Side-chain changes in a nanobody directed at PncC

The site on nicotinamide-nucleotide amidohydrolase PncC from Alphaproteobacteria posed a mixed chemical problem. Acidic helices lay beside a strand arginine and a loop bearing a phenylalanine, so a binder had to accommodate charges of both signs while covering nonpolar surface. Nothing was assayed, and all structures and effects on binding were predictions of a model.

Target sequence: MNVTDLLDEAKRLGVMIATAESCTGGMVAAALTDIPGSSAVVERSFVTYTNRAKQEMLGVKPTTLDAVGAVSEEVALEMAEGALAHAPVHLTVSITGIAGPGGSEFKPEGRVCFGLAGSGLPTTTETIEFGALGRDQVRLAARDHALKLLQTGLSRIAENQGG

Starting nanobody sequence: QLQLVETGGGLVKPGGSLRLSCVVSGFRISLYSMAWVRQAPGKELEWVSDISGRTGKAYYADSVKGRFTISTDNAKNTLYLQMSSLKPEDTAVYYCARERYTGNEDEAYWGQGTQVTVSS

The predicted pose of the binder on its target:
Amino acid sequence: MNVTDLLDEAKRLGVMIATAESCTGGMVAAALTDIPGSSAVVERSFVTYTNRAKQEMLGVKPTTLDAVGAVSEEVALEMAEGALAHAPVHLTVSITGIAGPGGSEFKPEGRVCFGLAGSGLPTTTETIEFGALGRDQVRLAARDHALKLLQTGLSRIAENQGG
Amino acid sequence: QLQLVETGGGLVKPGGSLRLSCVVSGFRISLYSMAWVRQAPGKELEWVSDISGRTGKAYYADSVKGRFTISTDNAKNTLYLQMSSLKPEDTAVYYCARERYTGNEDEAYWGQGTQVTVSS
Repeated sequence: MNVTDLLDEAKRLGVMIATAESCTGGMVAAALTDIPGSSAVVERSFVTYTNRAKQEMLGVKPTTLDAVGAVSEEVALEMAEGALAHAPVHLTVSITGIAGPGGSEFKPEGRVCFGLAGSGLPTTTETIEFGALGRDQVRLAARDHALKLLQTGLSRIAENQGG
Repeated sequence: QLQLVETGGGLVKPGGSLRLSCVVSGFRISLYSMAWVRQAPGKELEWVSDISGRTGKAYYADSVKGRFTISTDNAKNTLYLQMSSLKPEDTAVYYCARERYTGNEDEAYWGQGTQVTVSS
């Protein structure tokens, strides 16, 4: 993934970005801000490591958390839309998953759910079962996939501006 | 009161099939994620499958993928596990469960379980 190209495209389109991270712990934001000049398009990141933080920072509903748990497409959707609503940005990605070691009694290690929200775009979600790769590798894989989703989001925004 | 009641277990030969049922009262399963977990003798609890009530999306452990199917009947408020091509390694007590948010703890509503024994 070429993050410089991603940020150049966001700048060309006039798109501001935010992230909503849980299991990645800020690694997506770190990858974006490693690039000099990234502040032109990266506005902020929400690192919502606890369920309380997801509720307080992003408005994730307690009833959704109770119904389907934090590692779910439903919560990933609310995280991404929450970030879009709580920051002056046009595109957001959310990441919530089980990095390990081990899973829960109800969900396996390496399940990571993602959300992608953008102004004027329908929010999309996705689940990837990365498997029991170990904590470091699951977190790296989730980071890279979130960057790829941001690239997809920029392409969709570009299509709407062209159309 | 919340109740989850598993039925359908029993003794079956290798290669056989069983259908487990979990009849739920006290909440609507269509609103929640529901899971099947199992415990073999002397072993830890093992996640088998889960299904999202909102989306209907189903997930399976690698050890059962292609052999087990999770499903719901919302009108009957019942969760199912269709098991086929059963192996001796599938011998366990099978529980249906709903995860409950309680902060940092894994709590759940559990059934009493139903015994599945796969044996020659």

Residues were numbered sequentially along each chain, without an antibody scheme. Each candidate was made from the current lead, initially the starting nanobody, and all changes were in the binder.

1. R54Y replaced a CDR2 arginine that only grazed target Thr64 and Glu74. The predicted outcome was a large loss of binding. No reliable pose emerged, and such slight contacts did not explain the loss, although a positive charge may have suited the acidic surroundings.

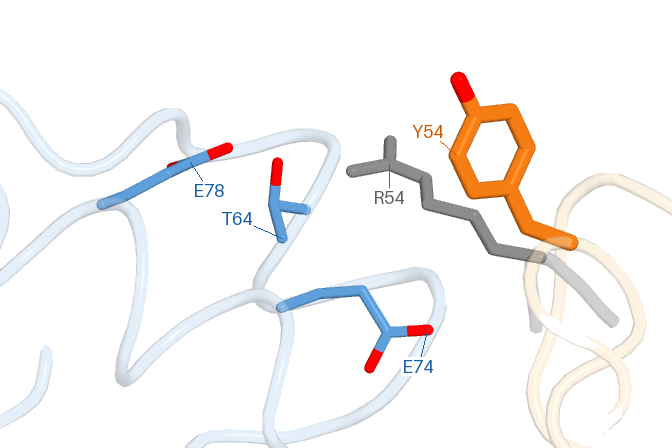
R54Y near target Thr64, Glu74 and Glu78, with the old side chain in gray, the new one in orange and target residues in blue. Only one of the repeated predictions is pictured each time, with dashes for its possible hydrogen bonds; only those that persist from model to model count as bonds in the text.

2. T102G removed a CDR3 side chain that had no persistent target contact. This binder was predicted to engage the target about as tightly as the current lead, which was retained. Gly102 likewise made no lasting contact, and binder Tyr101 lost its backbone hydrogen bond to target Asp66, apparently at little cost.

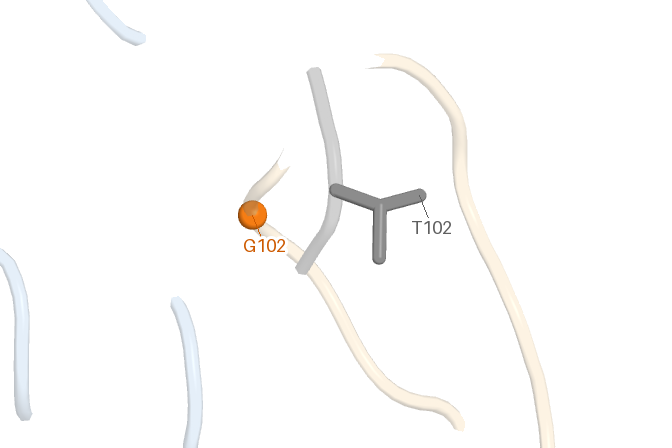
T102G, with no target residue close enough to be drawn.

3. Y32R/D50E/E99F/Y101H altered all three CDRs. Tyr32 had rested against target Asp66 and Ala67, Asp50 had formed a salt bridge with target Arg111, and Glu99 had touched target Phe106. Tyr101 had met target Asn51, Leu65 and Asp66, with a backbone hydrogen bond to the last. The set was a major setback for modelled binding. The complex could not be placed with confidence, and no single change could be blamed.

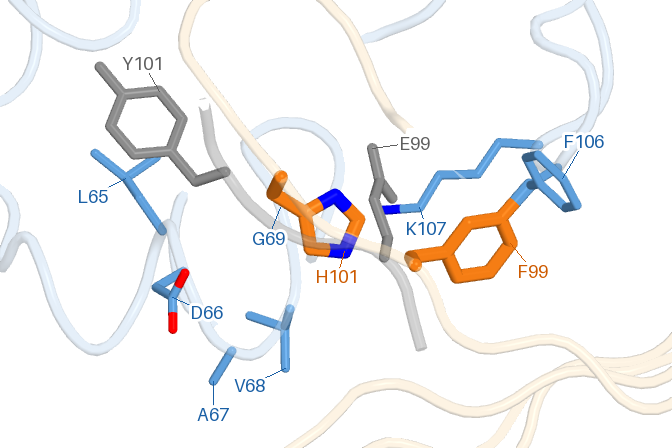
Y101H and E99F with target residues including Leu65, Asp66 and Phe106.

4. T102G/N104Y/E105G/D106N changed four CDR3 residues, none in steady contact with the target. The variant showed better predicted binding and became the current lead. Tyr104 brushed target Thr50, while binder Tyr101 lost its backbone bond to target Asp66. These contacts hardly explained the gain. Removing two carboxylates may have eased repulsion from an acidic site, but that effect was not isolated.

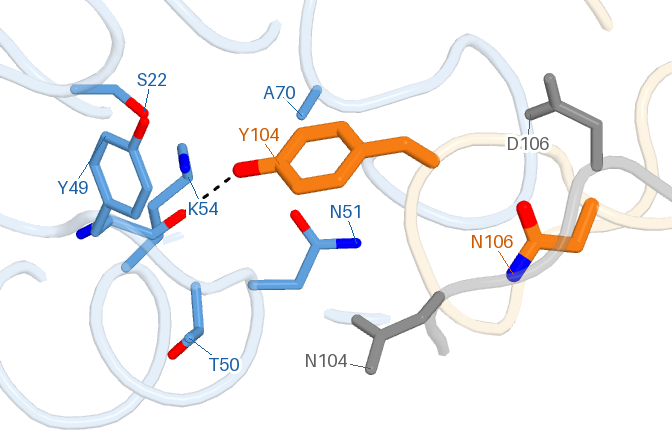
N104Y and D106N near target Tyr49, Thr50 and Asn51, with the earlier binder superimposed on the new pose.

5. Y32W enlarged the CDR1 ring that now lay against target Ala67. Set against the current lead, the variant was computed to be a much weaker binder. It had no dependable pose, possibly because the indole did not fit the space that tyrosine occupied.

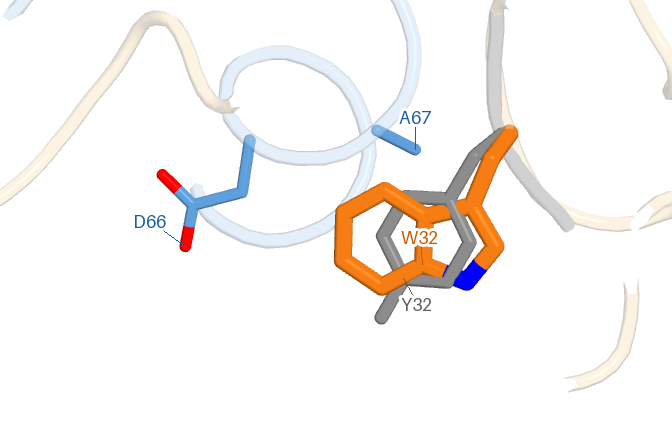
Y32W beside target Asp66 and Ala67.

6. S33G/S52A/R98S/Y101V shortened four side chains. Ser33 had shared a backbone hydrogen bond with target Ala67 and touched target Val68, and Ser52 had hydrogen-bonded to target Glu74. Arg98 had paired with target Asp66, and Tyr101 had covered target Leu65, Asp66 and Gly69. The outcome was a large predicted loss of binding. No clear binding mode remained, plausibly because several contacts along the helices were weakened together.

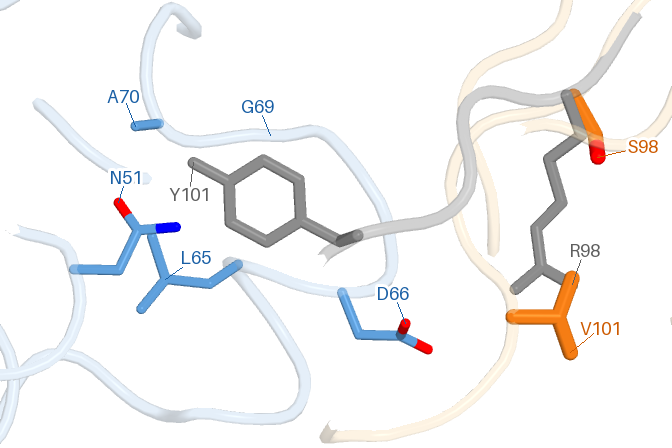
Y101V and R98S near target Asn51, Leu65 and Asp66, with the variant overlaid on the earlier pose.

7. Y32E put a carboxylate in place of the ring touching target Ala67. The resulting binder was expected to engage the target far less tightly than the current lead. Its pose was uncertain. Loss of ring packing was a likely cause, perhaps compounded by repulsion from target Asp66.

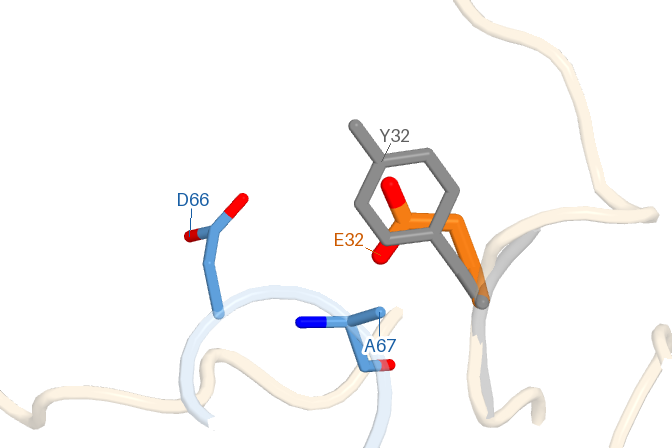
Y32E beside target Asp66 and Ala67, with the variant overlaid on the earlier pose.

8. S52N exchanged the CDR2 serine that hydrogen-bonded to target Glu74 for an amide. The change improved predicted binding and was carried forward. Asn52 kept that bond, and binder Glu99 gained a salt bridge to target Lys107, while binder Thr55 and Lys57 lost packing against target Glu74 and Glu73, respectively. The longer donor may have let the interface settle slightly differently.

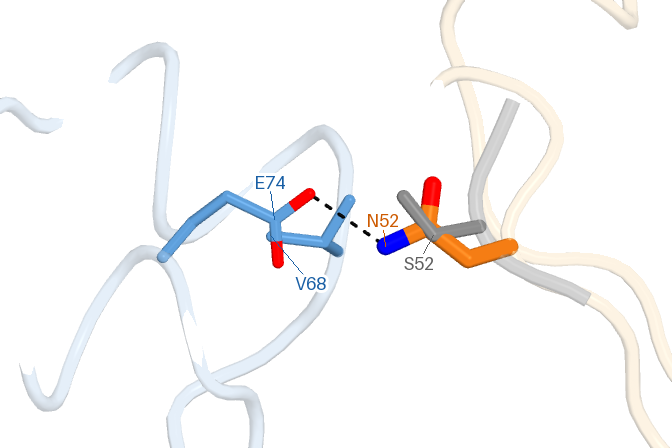
S52N with target Val68 and Glu74.

9. A35W/N52K/E99Y/Y101N enlarged Ala35 and Glu99, which flanked target Phe106, the glutamate also pairing with target Lys107. It also replaced Asn52, the partner of target Glu74, and Tyr101, which touched target Asn51, Leu65 and Asp66 and had regained its backbone bond. The variant showed much poorer computed binding. No pose was trustworthy, and crowding around target Phe106 was only one possible cause.

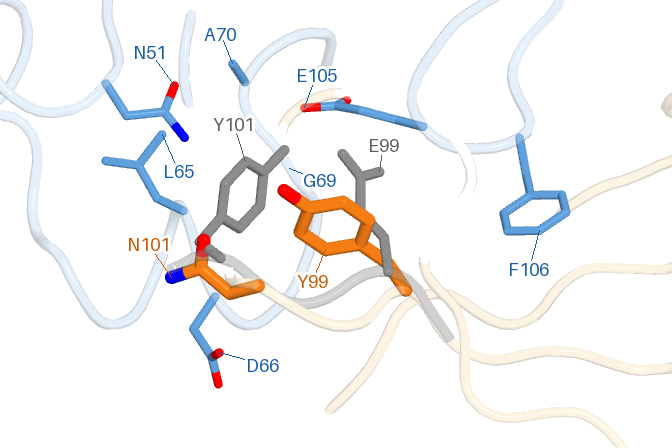
E99Y and Y101N with target residues including Leu65, Asp66 and Phe106.

10. Y59Q replaced the CDR2 ring lying on target Arg111 and Thr127. Compared with the current lead, the variant was a far weaker binder in the model. Its position on the target was unresolved, and a flexible amide probably could not supply the flat surface that tyrosine offered these strand residues.

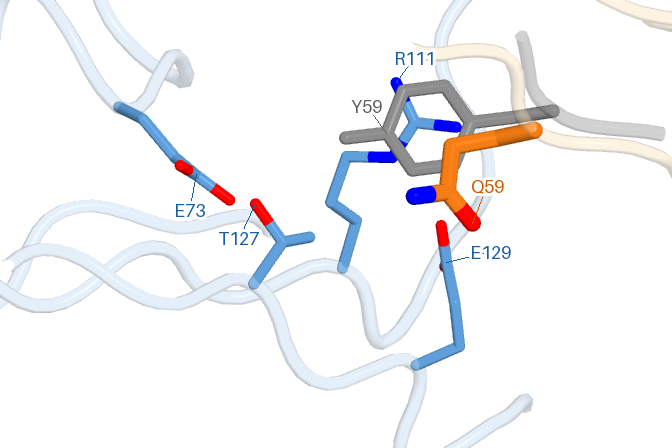
Y59Q near target Glu73, Arg111, Thr127 and Glu129.

11. Y32H/S33G/Y59R/Y104A replaced the serine whose backbone bonded to target Ala67, along with three tyrosines. Tyr32 had contacted target Asp66 and Ala67, Tyr59 target Arg111 and Thr127, and Tyr104 target Thr50. The modelled result was a steep loss of binding, without a credible pose. Arg59 may have repelled target Arg111, although the four effects could not be separated.

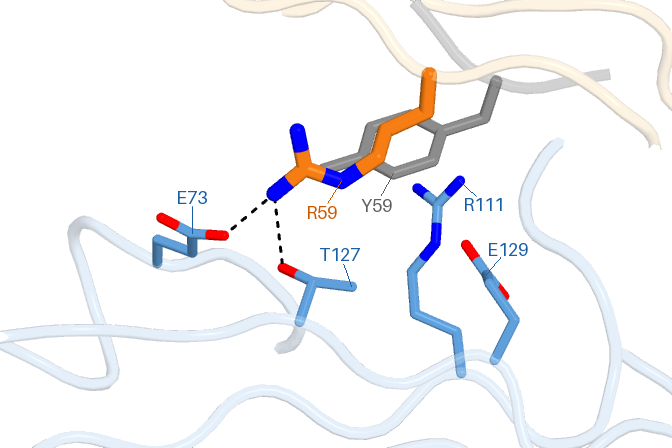
Y59R near target Glu73, Arg111, Thr127 and Glu129.

12. Y59S left a small hydroxyl side chain where the ring had covered target Arg111 and Thr127. This binder was predicted to hold the target much less tightly than the current lead did. It lacked a well-defined pose. Taken with Y59Q, the result suggested that a polar group could not substitute for the ring.

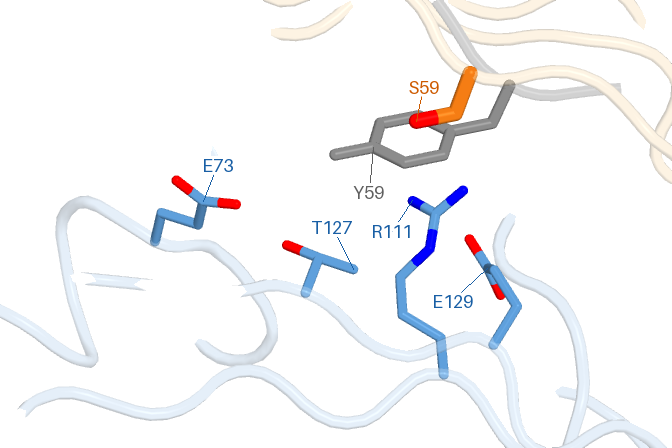
Y59S near target Glu73, Arg111, Thr127 and Glu129.

13. Y32P substituted proline for the tyrosine resting on target Asp66 and Ala67. The change was a severe setback for predicted binding. Pro32 touched only target Ala67. Binder Arg100 gained a salt bridge to target Asp66, while binder Glu99 lost its bridge to target Lys107. As with tryptophan and glutamate, the likely difficulty was a failure to match the size and shape of tyrosine.

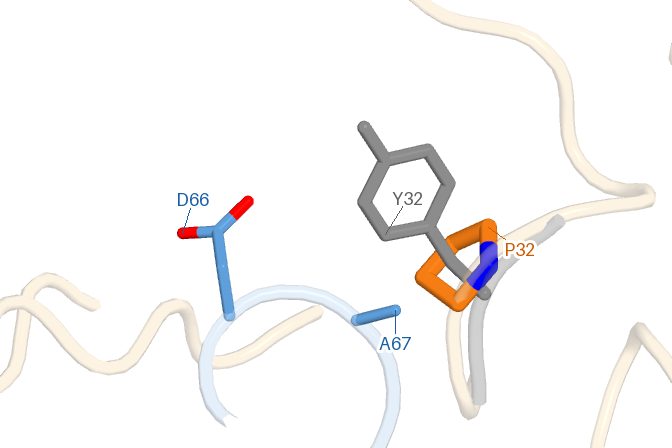
Y32P beside target Asp66 and Ala67.

14. S33V/N52M/Y59Q/E99V changed Ser33 and Asn52, which had bonded to target Ala67 and Glu74, respectively. It also replaced Tyr59, which lay on target Arg111 and Thr127, and Glu99, which met target Phe106 and Lys107. The variant showed far poorer modelled binding and could not be reliably positioned. Y59Q had been damaging alone, so little could be inferred about the other changes.

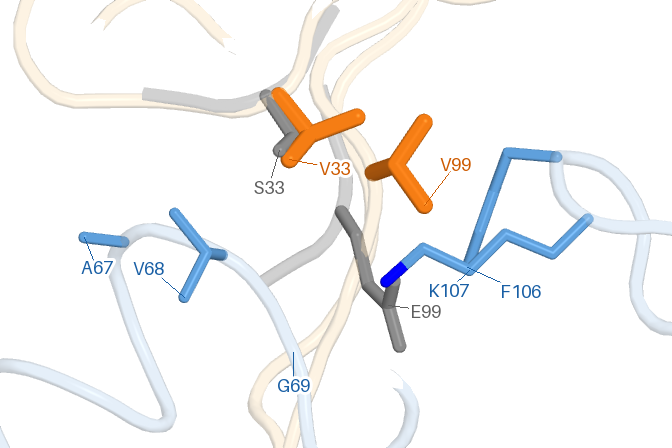
E99V and S33V near target Ala67, Val68, Phe106 and Lys107, with the variant overlaid on the earlier pose.

15. R100K kept the charge of a CDR3 residue in marginal contact with target Asp66. Set against the current lead, the variant was a stronger predicted binder, and it became the lead. Lys100 still only grazed that aspartate. Binder Glu99 gave up its bridge to target Lys107, instead packing against target Glu105 and hydrogen-bonding to its backbone. Framework Leu45 and Trp47 lost contact with target Glu105 and Phe106, respectively. The benefit may have been indirect, since the lysine's own contact did not explain it.

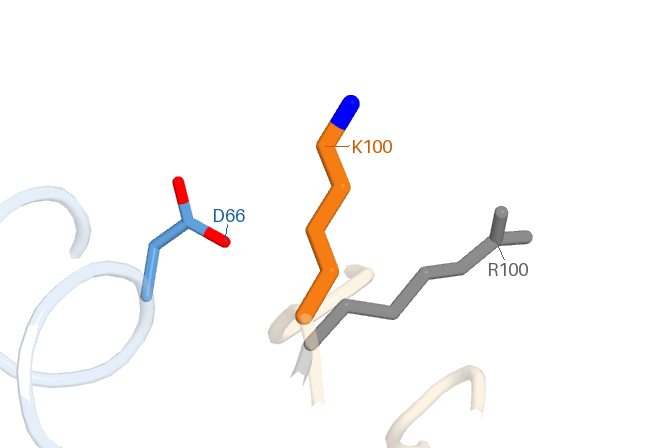
R100K beside target Asp66.

16. S33I/D50M/N52W/Y101N placed hydrophobic residues at three positions that had made polar bonds to target Ala67, Arg111 and Glu74, respectively. It also replaced Tyr101, which now spanned target Asn51, Gln55, Pro62, Leu65 and Asp66. The computed outcome was a large loss of binding. No convincing pose was found, perhaps because target charges were left unpaired as a broad ring contact disappeared.

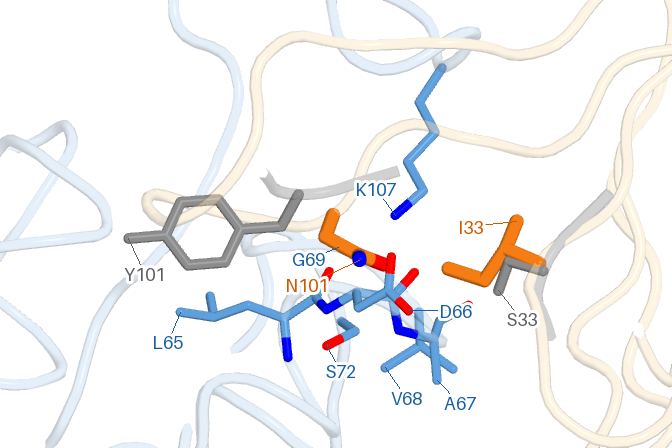
Y101N and S33I near target Leu65, Asp66, Ala67 and Val68, with the variant overlaid on the earlier pose.

The best design was candidate 15, which carried S52N/R100K/T102G/N104Y/E105G/D106N. It was predicted to bind far better than the starting nanobody, with a confidently modelled interface.

Final sequence: QLQLVETGGGLVKPGGSLRLSCVVSGFRISLYSMAWVRQAPGKELEWVSDINGRTGKAYYADSVKGRFTISTDNAKNTLYLQMSSLKPEDTAVYYCAREKYGGYGNEAYWGQGTQVTVSS

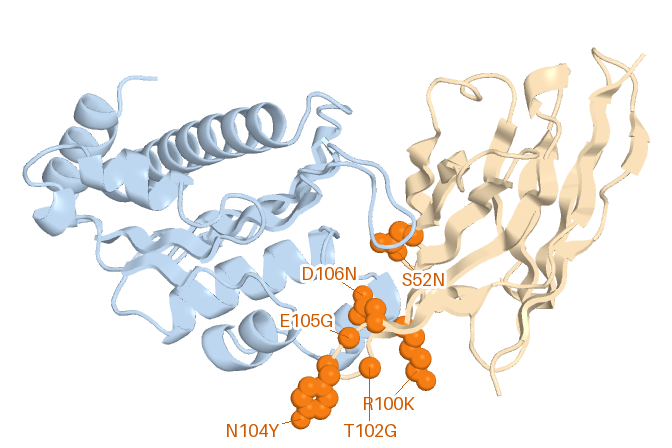
The final complex, with the target in pale blue, the binder in pale orange and side chains that differ from the start as orange spheres.

The predictions favored tyrosine at binder positions 32 and 59, the first against target Asp66 and Ala67 and the second against target Arg111 and Thr127. Single changes also supported asparagine over serine at position 52, facing target Glu74, lysine over arginine at position 100, and arginine over tyrosine at position 54. A less acidic CDR3 tip, with Tyr104 finally resting on target Arg52, was favored only as a group of changes.

Other preferences rested on the modelled contacts and on combined changes. Binder Asp50, Lys57 and Arg98 supplied opposite charges to target Arg111, Glu73 and Asp66, respectively. The backbone of binder Ser33 bonded to target Ala67, and binder Tyr101 lay across the helices, hydrogen-bonding to target Gln55 and Asp66. Binder Ala35, Val37, Ala97, Glu99, Ala108 and Trp110 enclosed target Phe106 in a largely nonpolar pocket. The predictions argued most directly against the tested replacements of binder Tyr32, Arg54 and Tyr59, and more tentatively against crowding that pocket or replacing several contact residues at once.